Designing a nanobody against a Hydrogenophaga tautomerase family protein

The target is a tautomerase family protein from Hydrogenophaga: MPIIKFHVPDHPADDQALAQMADRIHEVCVGALQAQPDAIQLLIVPSRVLCGQPVYIEVLYREQPHRNAPVMAQLMQVLAAQSQAVFGATPRIRCIAVDQRLLHALH

The starting nanobody, numbered sequentially along its chain, is: QVQLQESGGGLVQAGGSLRLSCAASGSISSLGRTTWYRQAPGKQREWVATMTSSGKTYYASSVEGRFTLSRDNAKNTVYLQMNSLKPEDTAVYYCNLIYGGFSYWGQGTQVTVSS

The predicted pose of the binder on its target:
Amino acid sequence: MPIIKFHVPDHPADDQALAQMADRIHEVCVGALQAQPDAIQLLIVPSRVLCGQPVYIEVLYREQPHRNAPVMAQLMQVLAAQSQAVFGATPRIRCIAVDQRLLHALH
Amino acid sequence: QVQLQESGGGLVQAGGSLRLSCAASGSISSLGRTTWYRQAPGKQREWVATMTSSGKTYYASSVEGRFTLSRDNAKNTVYLQMNSLKPEDTAVYYCNLIYGGFSYWGQGTQVTVSS
Repeated sequence: MPIIKFHVPDHPADDQALAQMADRIHEVCVGALQAQPDAIQLLIVPSRVLCGQPVYIEVLYREQPHRNAPVMAQLMQVLAAQSQAVFGATPRIRCIAVDQRLLHALH
Repeated sequence: QVQLQESGGGLVQAGGSLRLSCAASGSISSLGRTTWYRQAPGKQREWVATMTSSGKTYYASSVEGRFTLSRDNAKNTVYLQMNSLKPEDTAVYYCNLIYGGFSYWGQGTQVTVSS
């Protein structure tokens, strides 16, 4: 963890742009969030938007002392820049902290 | 469509070296995210190393300092140089490629390290 989902309406994006986006997001997760490199999950989820902004980004992350407001703001800045560059849209972003004592997971 | 072929596995004595190759072919214009996994008999598959599309590398703690990723973009091939091999490195090694949002797997290559 983190798990990052881009909910995007039908939008053409080339494979190289998607790969570069994944690299930049992975880098900020490893660097700023100090995430394990193999624990980062990044997905594009096709959506039909009935109201709200065209791109919605949801981040689930384990709460940790070093993942404070400045660190999460740094992640959100990267996500917003990538959404604009790849999908041409300013996203709505929600970062949701999960208490690891309540998380049940299989690897 | 993309196809992956691993090669370079074999039998080696402890302390020895092997270089694995993961060659991608088909409808691919550049290497994406390439990951090596390994699976020993009776064990779960484990992550070994990842190379990003930009060429940054990450390693599991069990192999860091001994294994090195590299690539040849002209051949669409990623290499795993495995040095100072130990019997616990014995496994089938699998290459995974994520390209265009899709995941591709090779058939695996056996690495056997004898004491």

All structures and binding changes here are computed predictions, and none has been checked by measurement.

What happens when the nanobody's CDR2 takes S to Y at position 53, K to E at 56 and Y to E at 58? The starting design has no reliable pose, so the old residues have no known partners. Together the mutations are expected to reduce affinity. The variant also lacks a dependable pose, leaving the cause unclear.

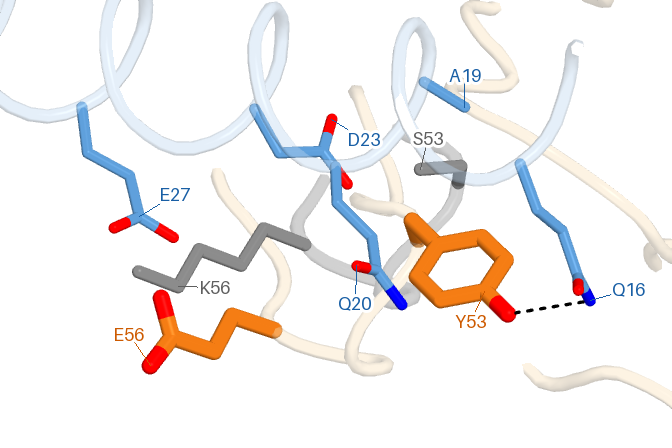
S to Y at 53 and K to E at 56 are shown near target Q16, A19, Q20, D23 and E27, with old side chains gray, new ones orange and target residues blue. Dashes in these pictures mark polar contacts in a single prediction; the text goes by what most predictions agree on, which may be fewer bonds.

What about K to H at position 56 alone? Against the starting design, still the running best, this is expected to reduce affinity. Histidine gives up most of lysine's positive charge, but no trustworthy pose shows whether that matters.

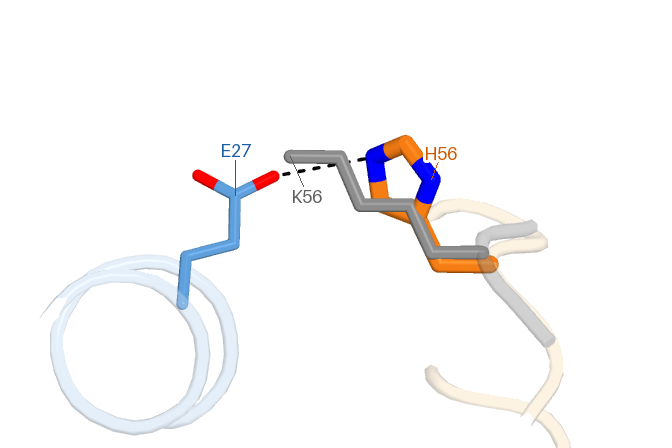
K to H at 56 is shown with target E27.

How does R to Y at position 33, in CDR1, fare? The arginine has no established contacts. Affinity is expected to fall with the aromatic replacement, and the placement remains too uncertain to say why.

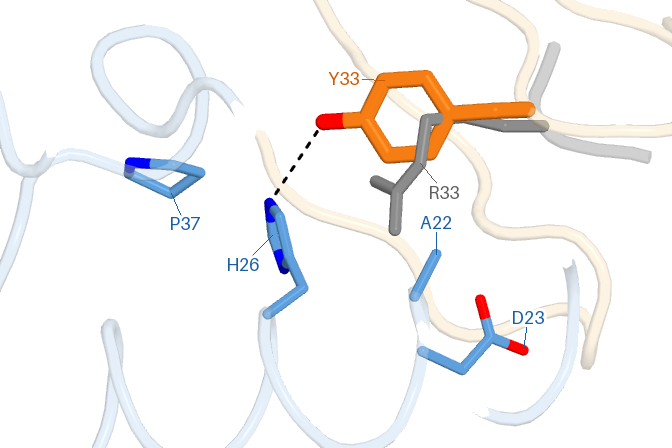
R to Y at 33 is shown with target A22, D23, H26 and P37.

What comes of K to P at position 56 and Y to E at 58, joined by G to T at 100 in CDR3? The set is expected to reduce affinity. Proline and the loss of glycine can both restrict a loop, but with neither design docked convincingly, no cause can be assigned.

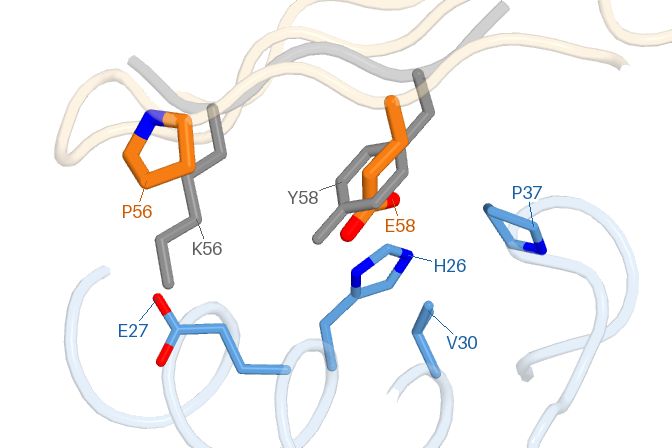
Y to E at 58 and K to P at 56 are shown with target H26, E27, V30 and P37.

What does Y to I at position 58 do by itself? Trading the ring for a branched hydrocarbon is expected to reduce affinity. There are no reliable contacts, before or after, to explain this.

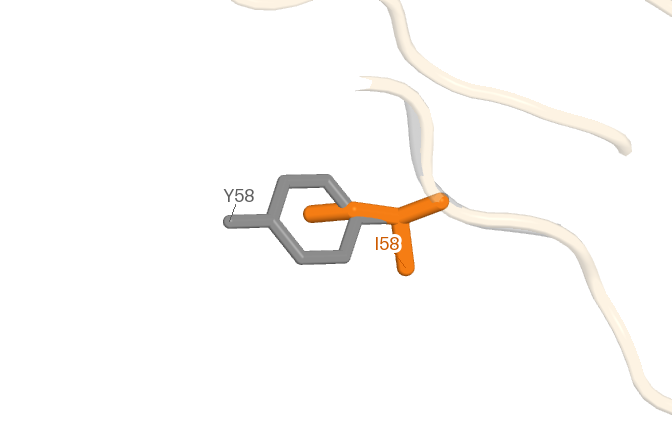
Y to I at 58 is shown with the old binder laid onto the new pose and no target residue close enough to draw.

And Y to F at position 58? This removes only the hydroxyl, and it too is expected to reduce affinity. The hydroxyl may be useful, though the pose stays unresolved.

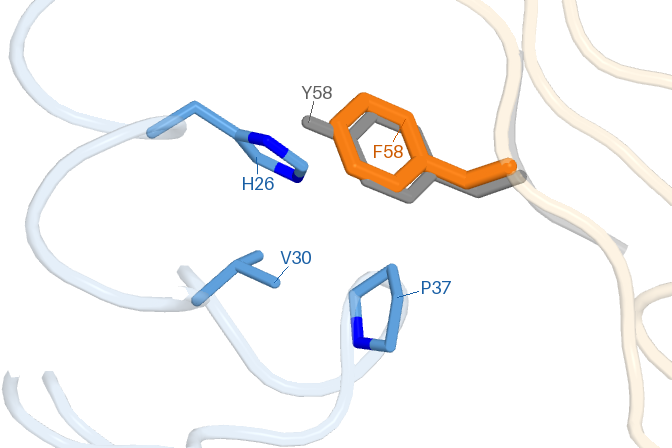
Y to F at 58 is shown with target H26, V30 and P37.

What if Y to I at position 58 comes with Y to R at 99 in CDR3? Neither tyrosine has a known partner. The pair is expected to reduce affinity, again without an interpretable pose, and the starting design remains the running best.

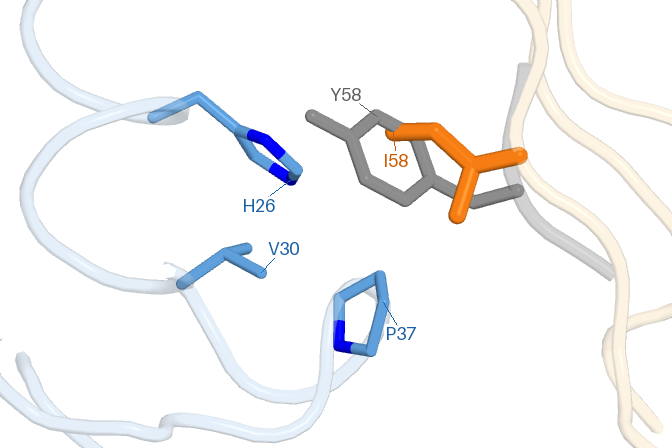
Y to I at 58 is shown with target H26, V30 and P37.

How do R to F at position 33 and S to R at 54 fare together? Neither old residue has defined contacts. This round is expected to enhance affinity, and both mutations are carried forward. A credible pose appears on a helical stretch of the target. Binder F33 rests against target A22, D23 and H26, while binder R54 forms a salt bridge with E27 and touches D23, with a hydrogen bond involving the backbone. A ring against the helix and a positive charge beside its acids are both plausible gains, but their shares cannot be separated.

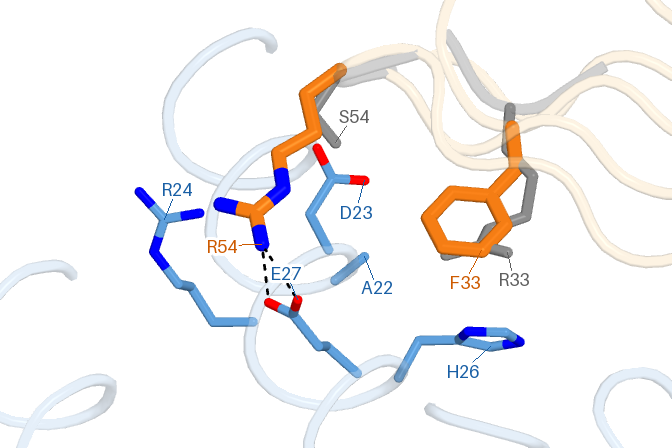
R to F at 33 and S to R at 54 are shown with target A22, D23, R24, H26 and E27.

What follows from R to Y at position 54? In the running best, this arginine engages target D23 and E27. The mutation is expected to reduce affinity. The pose becomes uncertain, probably because tyrosine cannot supply the charge that pairs with E27.

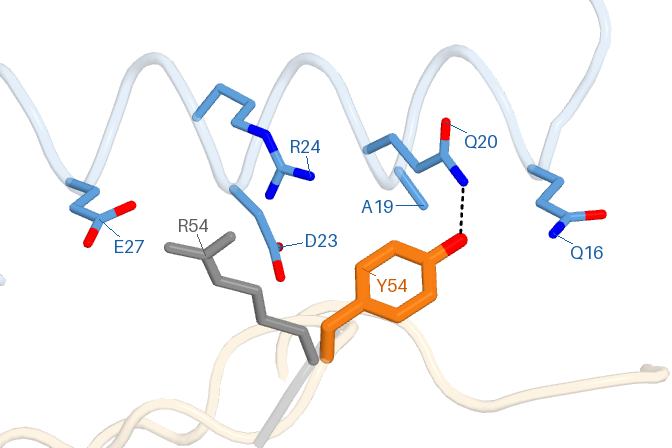
R to Y at 54 is shown with target Q16, A19, Q20, D23, R24 and E27.

What about F to L at position 33? The phenylalanine lies against target A22, D23 and H26. Leucine is expected to reduce affinity sharply. No reliable pose survives, which suggests that hydrophobicity alone is insufficient and that reach or a flat face matters here.

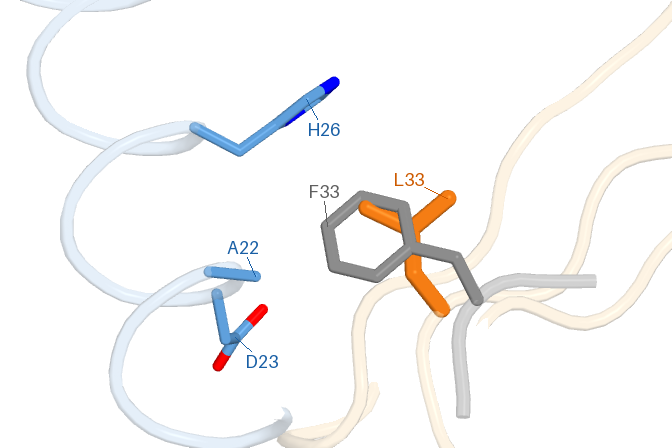
F to L at 33 is shown with target A22, D23 and H26.

What happens with S to R at position 53 and Y to E at 99? The serine hydrogen-bonds to target D23, and the tyrosine leans on target D15. The combination is expected to reduce affinity greatly, and the running best stands. The pose is lost. Arginine may crowd the serine's site, or glutamate may repel D15, but neither is tested alone.

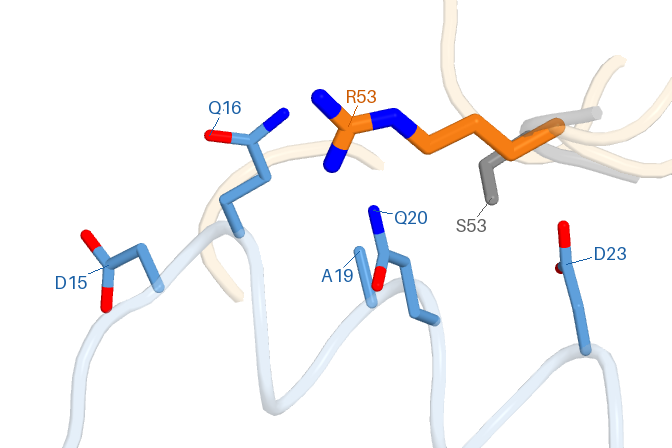
S to R at 53 is shown with target D15, Q16, A19, Q20 and D23.

How does the design respond to F to R at position 33, T to Y at 52 and G to L at 101? F33 sits against target A22, D23 and H26, T52 only grazes D23 and H26, and G101 has no lasting contact. Together these mutations are expected to enhance affinity greatly, and all are kept.

The pose shifts. The restored R33 makes a salt bridge with target D23 and lies against H26. Binder Y52 hydrogen-bonds to the side chain and backbone of H26 and presses against H26 and E27, while L101 covers target D15, L18 and A19. Elsewhere, binder W47 leaves D38 and meets V30, K56 reaches E27, and Y58 trades its contact with H26 for a hydrogen bond to E27. R54 loses its backbone hydrogen bond with D23. Charge pairing and fuller coverage of the helix probably combine, with no single mutation taking the credit.

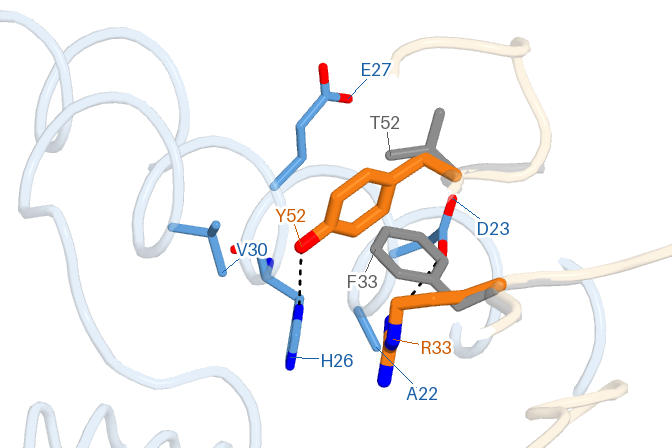
F to R at 33 and T to Y at 52 are shown with target A22, D23, H26, E27 and V30, with the old binder laid onto the new pose.

What about R to L at position 33, R to Y at 54 and L to F at 101? The arginines pair with target D23 and E27 respectively, and the leucine meets D15, L18 and A19. A large reduction in affinity is expected. The variant has no dependable pose. Losing the salt bridges is a likely cause, so little can be concluded about phenylalanine at 101.

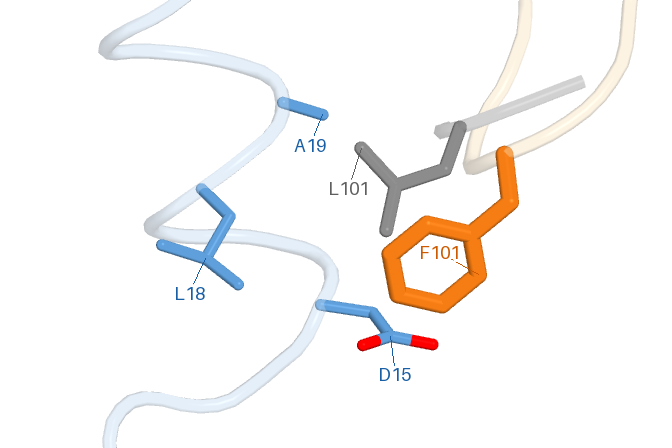
L to F at 101 is shown with target D15, L18 and A19, with the variant laid onto the earlier design's pose.

What does R to S at position 33 do alone? The arginine pairs with target D23 and rests on H26. This mutation is expected to reduce affinity steeply. Serine hardly reaches D23, and binder Y58 loses its hydrogen bond to E27, although R54 now touches target R24. Arginine's length and charge therefore appear important in this pose.

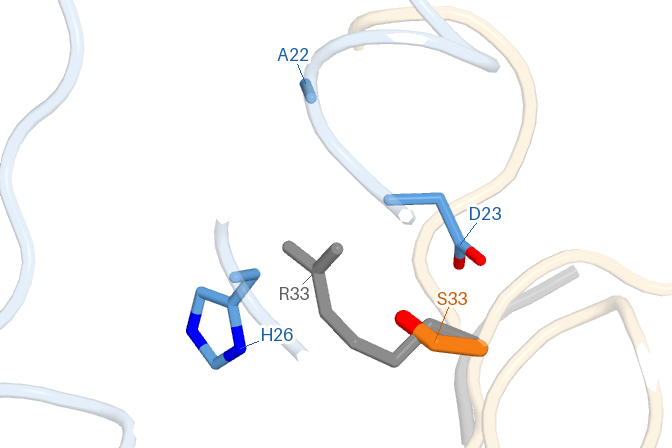
R to S at 33 is shown with target A22, D23 and H26.

How does K to N at position 56 fare? The lysine lies against target E27 without forming a salt bridge. Asparagine is expected to enhance affinity and joins the running best. It keeps that contact and adds a hydrogen bond to E27, while binder R54 comes to rest against target R24. The shorter amide probably suits the spacing better than a long, flexible lysine.

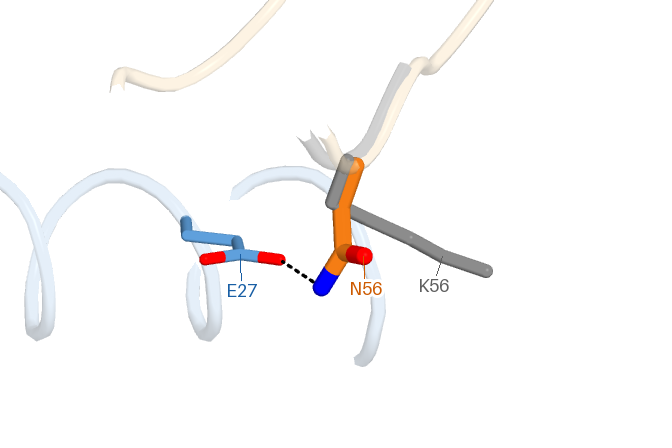
K to N at 56 is shown with target E27.

What about Y to L at position 99? In the current pose, the tyrosine has no persistent target contact. Affinity is expected to stay about the same, so the running best is retained. Leucine makes no steady contact either, which likely explains the indifference.

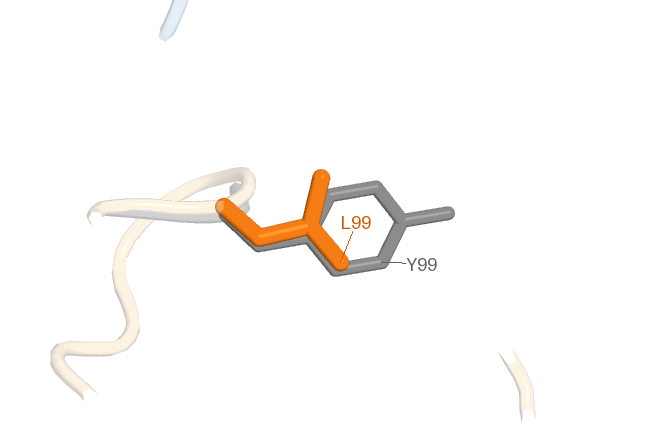
Y to L at 99 is shown with no target residue close enough to draw.

The overall best design carries T to Y at 52, S to R at 54, K to N at 56 and G to L at 101, with the original R33 restored. It has a confidently modelled interface and is expected to have much higher affinity than the start.

Its sequence is: QVQLQESGGGLVQAGGSLRLSCAASGSISSLGRTTWYRQAPGKQREWVATMYSRGNTYYASSVEGRFTLSRDNAKNTVYLQMNSLKPEDTAVYYCNLIYGLFSYWGQGTQVTVSS

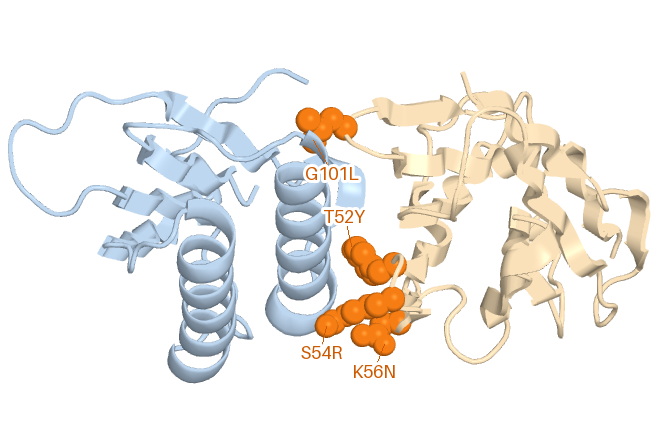
The whole final complex is shown with the target pale blue, the binder pale orange and side chains that differ from the start as orange spheres.

So what does this target want from a binder? The predictions favor charged and hydrogen-bonding groups around its helical D23, H26 and E27. Binder position 33 favors arginine to pair with D23, alongside a small hydrogen-bonding serine at 53. Tyrosine at 52 engages H26. Target E27 is met by arginine at 54, despite the like charge of nearby target R24, and by hydrogen bonds from asparagine at 56 and tyrosine at 58.

Nonpolar contacts flank this center. Binder L101 lies against target D15 and A19, framework W47 against V30 and P37, and the ring of Y58 against V30 and G31. Support is most direct for positions 33, 54 and 56, where single mutations are compared against a design with a defined pose. The predictions argue against serine or leucine at 33, against giving up the charge at 54, and against combining arginine at 53 with glutamate at 99.